Mutating a minibinder against a Patescibacteria nucleotidyltransferase domain protein

The target, a polymerase beta nucleotidyltransferase domain-containing protein from the Patescibacteria group, has this sequence: MKKISKAKIKEIAEKYDINTVYLFGSQAIGDIHENSDYDFAAQFSENIKENKYFDLKLKIMSDIMRLVKSDKVDLVILNEQKSPLALKYRIIKDGKVLFVDDDIKRSRMETRIMSFYFDRQAHLQSLGLASV

The starting binder, 93 residues long, has this sequence: SKEERAKKVKEALENYKKGQKEAADALEKVMAALSSDASEEEKKEAKEELGKLVEKLKEKFEELKEYLEKDPKYKELLEDIVGQFAGIQAAVS

Structure prediction before any mutation:
């Protein structure tokens, strides 16, 4: 029974200027095992420059590892274009929001991700590649 | 009041987001049917469900749009939502 403290998540988010924190994967759907991974996603504030994302990601993961007392932590940065679109879609669709600062900024990002996903799927359908 | 308008925007936005997720689920069903040995009847049912959900989403979109138009702080969110819904409609036509 490993609970994730929303108060501690809020402290981490404020420390690193994170607008939104999500929990997804097995922990979000309640399929928890002793060795289950902890899958988090973060939306950085627009003030955070892209060249800072890597160093901040490592620091945030370290703080989260201490919080959940596990080194099996993944962190997806939703601001990064290189992150897979299908993964971002699953995070915003099925993930749990653990913290949000500005809900308008969260909603704009989620809207754009959903738009890209719909457009990609419709494009694949028109080409007969929907199987993938 | 300002608080009442913000509450209405939040409610309308959540209703729109819920409908959007339902439409996305229906689109995934259409794509799954197209990539399988699904019968023509199964494909038709999936497309009909997607169409119904997009029509329901249109109602939620119009309500949300009315609230967002009233306050300039939502201008960029409104532009995103309008573009998104236009894309969804195009995908189902």
């Amino acid at each position: 029974m490993k609970k994730i403290s929303k108060a501690k998540i809020k402290e981490i988010a404020e420390k690193y200027d994170i607008n939104t924190v999500y929990l997804f994967g097995s922990q979000a759907i309640g399929d928890i095992h002793e060795n289950s991974d902890y899958d988090f996603a973060a939306q950085f504030s627009e003030n955070i420059k892209e060249n800072k994302y890597f160093d901040l990601k490592l620091k945030i993961m370290s703080d989260i590892m201490r919080l959940v007392k596990s080194d099996k932590v993944d962190l997806v940065i939703l601001n990064e274009q290189k992150s897979p679109l299908a993964l971002k879609y699953r995070i915003i669709k099925d993930g749990k929001v653990l913290f949000v600062d500005d809900d308008i900024k969260r909603s704009r990002m989620e809207t754009r991700i959903m738009s890209f996903y719909f457009d990609r799927q419709a494009h694949l359908q028109s080409l007969g590649l929907a199987s993938v | 009041s300002k608080e009442e308008r913000a509450k209405k925007v939040k409610e309308a936005l959540e209703n729109y987001k819920k409908g959007q997720k339902e439409a996305a689920d229906a689109l995934e069903k259409v794509m799954a049917a197209l990539s399988s040995d699904a019968s023509e009847e199964e494909k038709k049912e999936a497309k009909e469900e997607l169409g119904k959900l997009v029509e329901k989403l249109k109602e939620k979109f119009e309500e949300l749009k009315e609230y967002l138009e009233k306050d300039p702080k939502y201008k960029e969110l409104l532009e995103d939502i309008v573009g998104q819904f236009a894309g969804i409609q195009a995908a189902v036509s």

The site is a helical surface of the target, running from Y89, I92 and K93 through a charged stretch (D103, R106, R108, E110, R112) to the aromatic Y117 and F118 and the polar Q121 and Q125. The binder meets it with its first and third helices. All structures here are computed, as is every verdict on whether a mutation helps, harms or preserves binding; nothing is measured. Each trial mutates the running best and is compared with it.

Trial 1 makes K17->Y in the binder's first helix, and it is predicted to impair binding. The lysine forms a salt bridge with target E110 and a hydrogen bond with S107, though it lies near the like-charged R106. Tyrosine hydrogen-bonds to target T111 and the backbone of S107, but these bonds apparently do not compensate for placing a rigid, neutral ring among charged side chains. K17 stays.

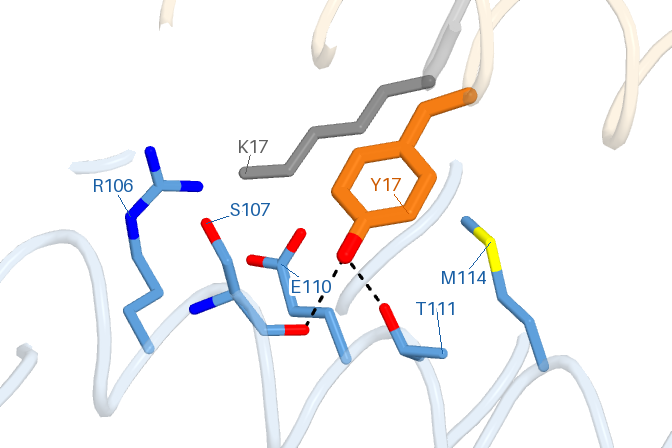
K17->Y near target R106, S107, E110 and T111, with the old side chain in gray, the new one in orange and target residues in blue. Here and below, any dashes link polar atoms that lie close in one sampled model; the text follows the consensus of the predictions, so the two can differ.

Trial 2, S35->T, leaves predicted binding about level. The serine only grazes target A130, and threonine makes no lasting contact, so there seems little to win or lose at this edge of the interface. The mutation is not kept.

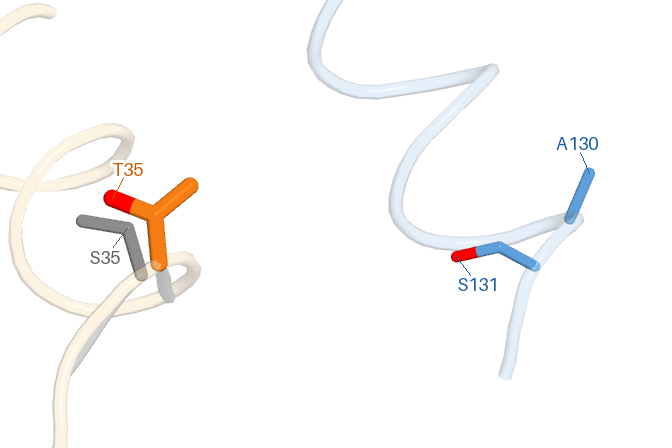
S35->T with target A130 and S131.

Trial 3 tries V9->H, which is favored by the calculation. Neither side chain holds a contact with the target, so local interactions do not explain the result. Elsewhere, binder K17 switches its salt bridge from target E110 to D103, and binder Q20 and E28 gain links to T111 and K93, while L34 and I81 lose their packing against the target. The effect may be indirect, through how the helix sits. H9 joins the running best.

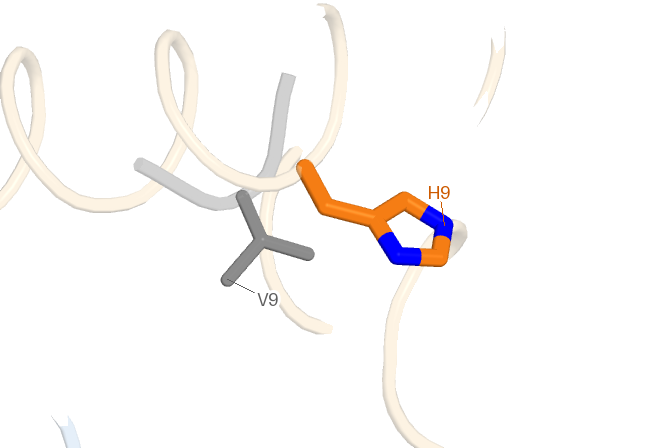
V9->H, with no target residue near enough to be drawn.

In trial 4, E28->N brings a predicted gain. The glutamate, on the first helix, forms salt bridges with target R90 and K93, hydrogen-bonds to Y89 and rests against Y89 and F118. The shorter, neutral asparagine hydrogen-bonds to target Y117 and Q121 instead. Binder D25 takes over the bond to Y89, and K17 returns to E110. An amide can both donate and accept hydrogen bonds, which may suit this spot better than a charge does. N28 is carried forward.

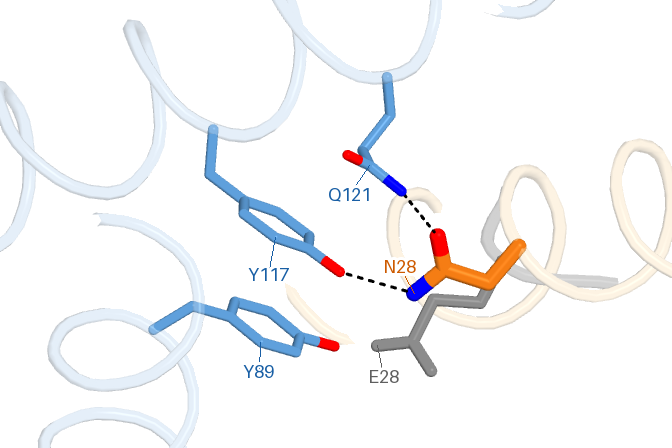
E28->N with target Y89, Y117 and Q121, the old binder laid onto the new pose.

Trial 5 combines D25->Q with L77->Q and is strongly disfavored by the calculation. Beforehand, D25 hydrogen-bonds to target Y89 and pairs with K93, while L77, on the third helix, lies against target S107 and R108. The mutant cannot be placed reliably on the target, so its contacts are unknown. Removing a charge from one helix and a hydrophobic side chain from the other may loosen both, but the blame cannot be divided. Both mutations are dropped.

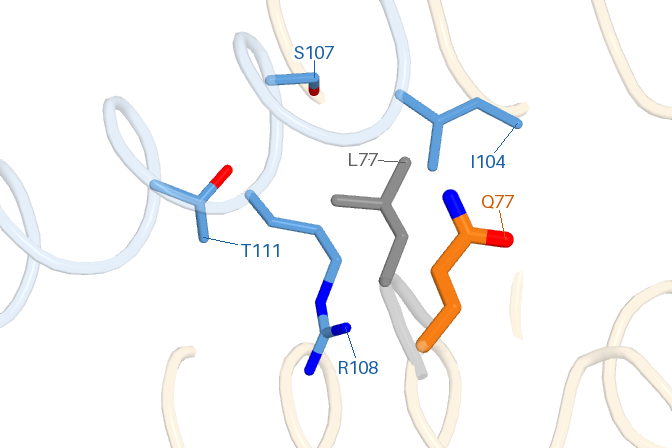
L77->Q with target I104, S107, R108 and T111.

Trial 6 makes N28->L, with a large predicted loss. Leucine is close to asparagine in size and still touches target Y117, but its side chain cannot hydrogen-bond to Y117 or Q121. Binder D25 also loses its bond to target Y89, and L27 and M31 lose some packing. Together with the glutamate result, this suggests that position 28 needs a well-placed polar group and that filling the space is not enough. N28 stays.

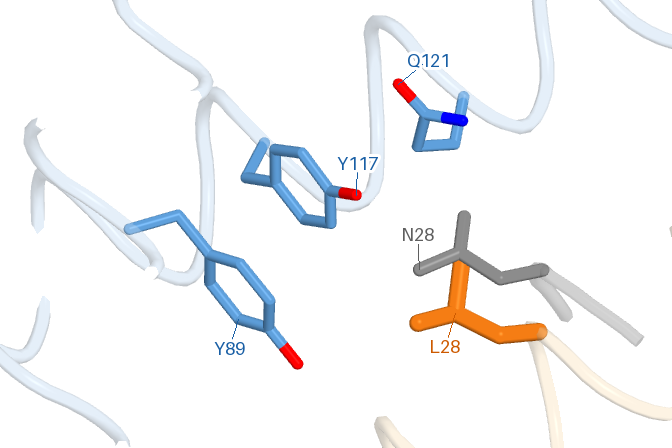
N28->L with target Y89, Y117 and Q121.

Trial 7 pairs L13->F with E76->S, and the result is inferior by the score. On the first helix, phenylalanine leans on target S107, which leucine only brushes, while binder K17 loses its hold on that serine. On the third helix, S76 still touches target R108 but lacks the glutamate's salt bridge. Either crowding near S107 or the missing charge could be responsible, and neither mutation is kept.

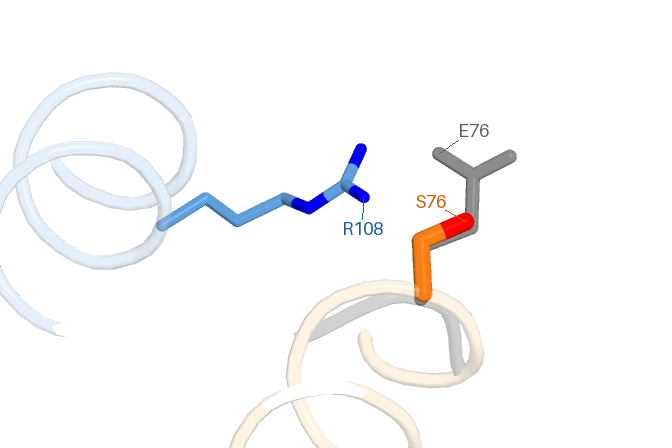
E76->S with target R108.

Trial 8, I88->Q on the third helix, is predicted to impair binding. Both side chains lie against target F118, so the contact partner is unchanged. The likely difference is chemical: isoleucine offers the ring a hydrocarbon surface, whereas glutamine brings an amide that is costly to shield from water. I88 stays.

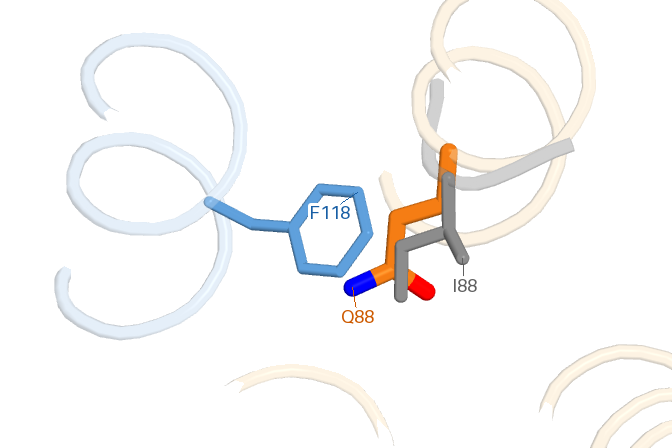
I88->Q with target F118.

Trial 9 introduces L13->R and K21->I, and the pair is predicted to improve binding. Where leucine hardly reaches the target, arginine forms a salt bridge with D103, lies along I104 and hydrogen-bonds to S107. Binder K17 moves off S107 and settles against target I92.

At position 21, lysine hydrogen-bonds to the backbone of target I92 but also presses against the positively charged K93. Isoleucine keeps the K93 contact without the like charge, and its backbone hydrogen-bonds to target Y89. Both changes are plausible contributors, and this trial cannot separate them. Both enter the running best.

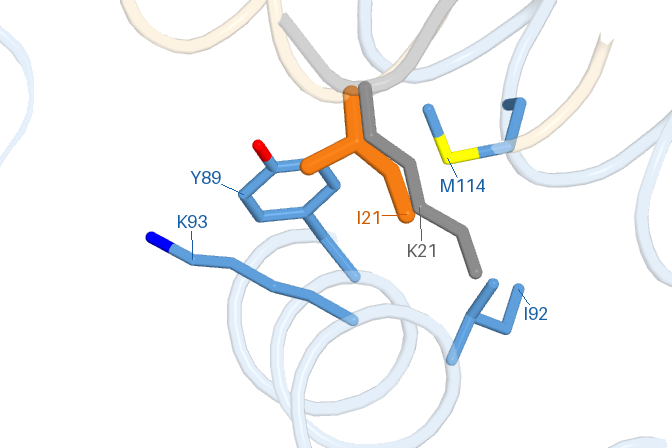
K21->I with target Y89, I92, K93 and M114.

With K17->L and I88->L, trial 10 shows no clear change in predicted binding. L17 keeps the packing against target I92 and gives up the hydrogen bond to its backbone, the salt bridge with E110 and the awkward closeness to R106. L88 meets target F118 much as isoleucine does. Unless the two effects cancel, the charge at 17 is dispensable here and position 88 accepts another aliphatic side chain. The running best is unchanged.

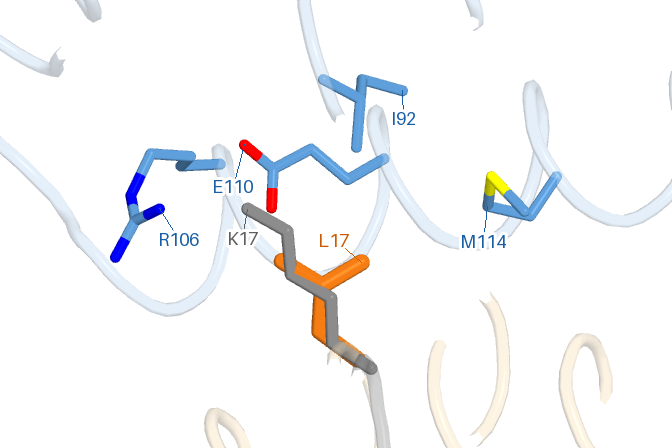
K17->L with target I92, R106, E110 and M114.

Trial 11 makes K17->F and D80->E, a combination disfavored by the calculation. Phenylalanine gives up the lysine's contacts with target I92 and E110 and lies against S107, while binder R13 loses its hold on S107 and I104. E80 preserves the aspartate's salt bridges with target R108 and R112. Since tyrosine at 17 is also disfavored, the ring is the likelier cause, though it is not isolated here. Neither mutation is kept.

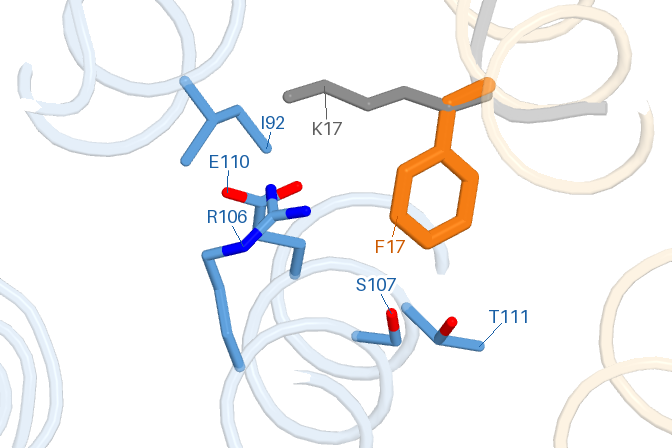
K17->F with target I92, R106, S107, E110 and T111.

Trial 12, Q84->L, is far inferior by the score. The glutamine, on the third helix, fits against target T111 and S115 and hydrogen-bonds to the backbone of T111. Leucine touches R112 and S115 but cannot make that bond. Binder R13 and L77 also come away from target I104, and I21 loses its bond to Y89. The glutamine may therefore help set the position of the whole binder, and it stays.

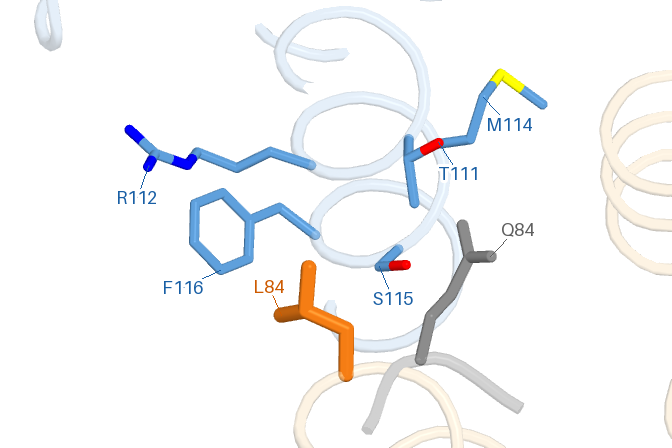
Q84->L with target T111, R112, M114 and S115.

In trial 13, D25->E makes little predicted difference. The longer acid keeps the hydrogen bond to target Y89 and lies against Y89 and K93, although it no longer forms the salt bridge with K93. The added packing may offset that loss. D25 is retained.

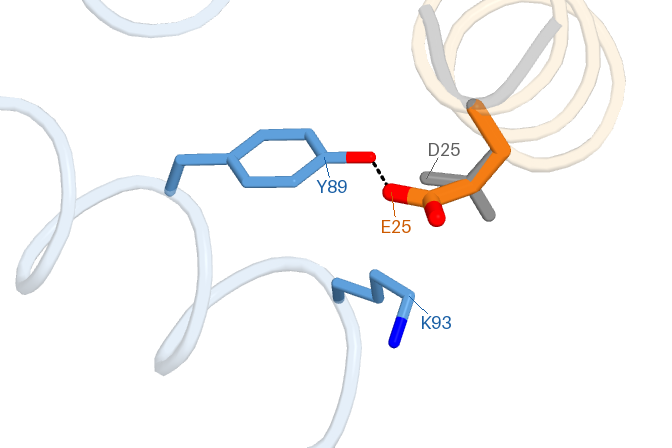
D25->E with target Y89 and K93.

Trial 14 makes I21->K, restoring the original residue, and gives a large predicted loss. Lysine still touches target K93, but the backbone bond to Y89 goes, and binder R13 loses its contacts with I104 and S107. Because R13 is present in both designs, this comparison isolates position 21 and shows that isoleucine matters to the prediction in this setting. Repulsion between the two lysines and a poorer hydrophobic fit are both possible reasons. I21 stays.

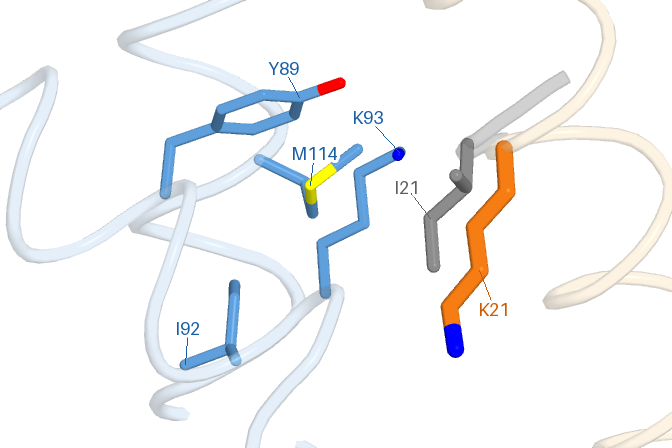
I21->K with target Y89, I92, K93 and M114.

Trial 15 tries E76->W, and the calculation is roughly indifferent. Tryptophan loses the salt bridge with target R108 but still lies against it, and a broad ring can be a reasonable partner for arginine. Binder D80 keeps its own salt bridge to R108. The charge at 76 thus appears replaceable, which makes its loss a less convincing explanation for trial 7. E76 is retained.

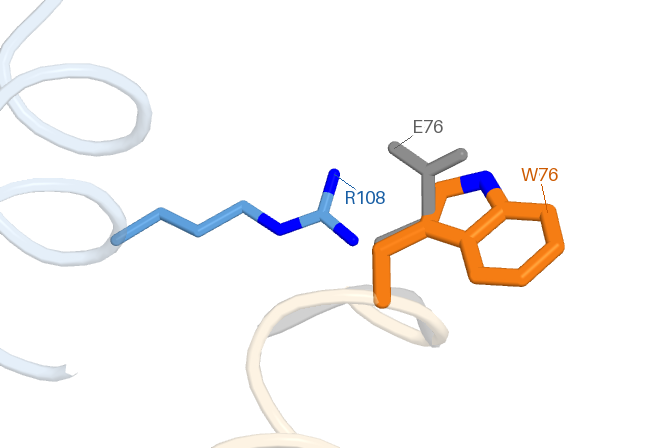
E76->W with target R108.

Trial 16, E14->D, is about even by the score. Glutamate forms a salt bridge with target R106 while sitting near the like-charged D103. The shorter aspartate scarcely reaches R106, so an attraction and a repulsion disappear together and may roughly cancel. The mutation is not kept.

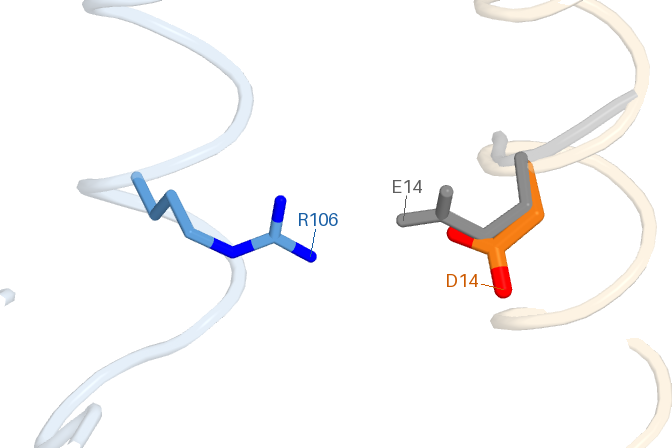
E14->D with target R106.

In trial 17, M31->S has no clear effect on predicted binding. Methionine spreads across target Q121, L124 and Q125, whereas serine only skims the two glutamines. Packing at this end of the first helix seems to contribute little, even though it looks substantial. M31 is retained.

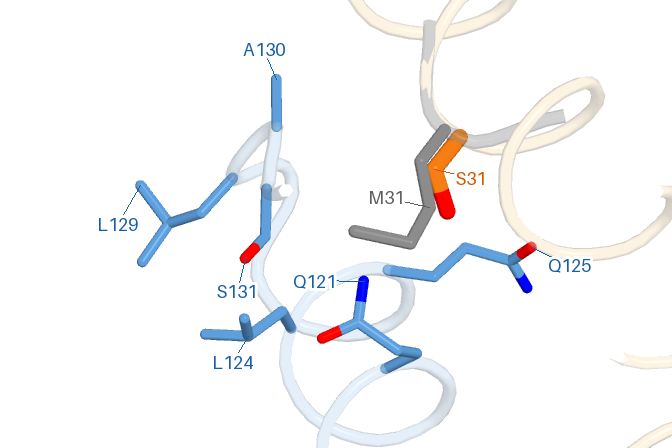
M31->S with target Q121, L124, Q125 and A130.

Trial 18 makes I21->S, which is predicted to impair binding severely. Serine makes only glancing contact with target Y89, K93 and M114, and binder R13 and L77 both lose their packing against I104. Serine is uncharged, so repulsion alone cannot explain the results at this position. That both lysine and serine fare badly suggests a need for compact hydrophobic bulk. I21 stays.

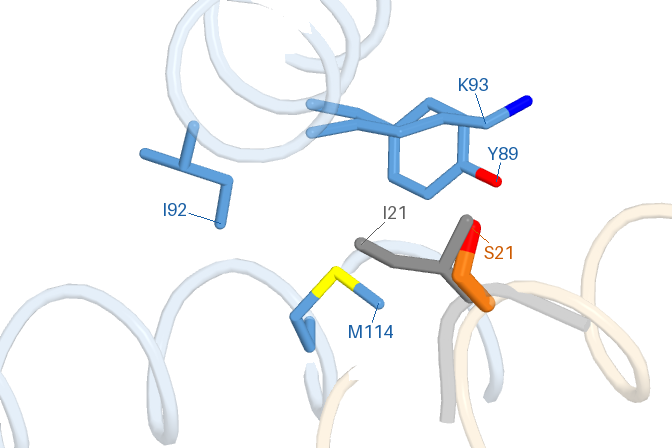
I21->S with target Y89, I92, K93 and M114.

The overall best is the design from trial 9, carrying V9->H, L13->R, K21->I and E28->N. It is far superior to the start by the score, and its interface is predicted with confidence. Its sequence is: SKEERAKKHKEARENYKKGQIEAADALNKVMAALSSDASEEEKKEAKEELGKLVEKLKEKFEELKEYLEKDPKYKELLEDIVGQFAGIQAAVS

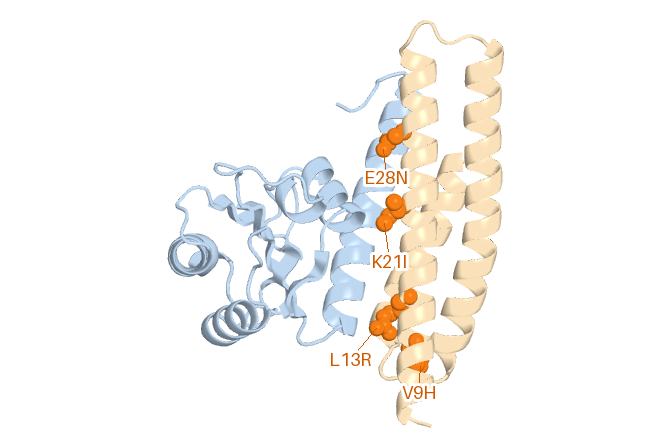
The final complex, with the target in pale blue, the binder in pale orange and the side chains that differ from the start as orange spheres.

For this target, the predictions favor a binder with hydrophobic and polar groups at particular places. The clearest preferences are isoleucine at binder position 21 beside target Y89 and K93, asparagine at 28 bonding to Y117 and Q121, glutamine at 84 reaching the backbone of T111, and an aliphatic residue at 88 against F118. Histidine at 9 is also favored, for reasons the contacts do not reveal.

The best model also has arginine at binder position 13 facing target D103 and S107, an acid at 25 near Y89 and K93, leucine at 77 against I104, and an acid at 80 paired with R108 and R112, although the separate worth of each is not established. Binder positions 14, 31, 35 and 76 tolerate the single substitutions tried. The calculations argue against an aromatic ring at 17, lysine or serine at 21, leucine in place of the amides at 28 and 84, glutamine at 88, and glutamines at 25 and 77 together.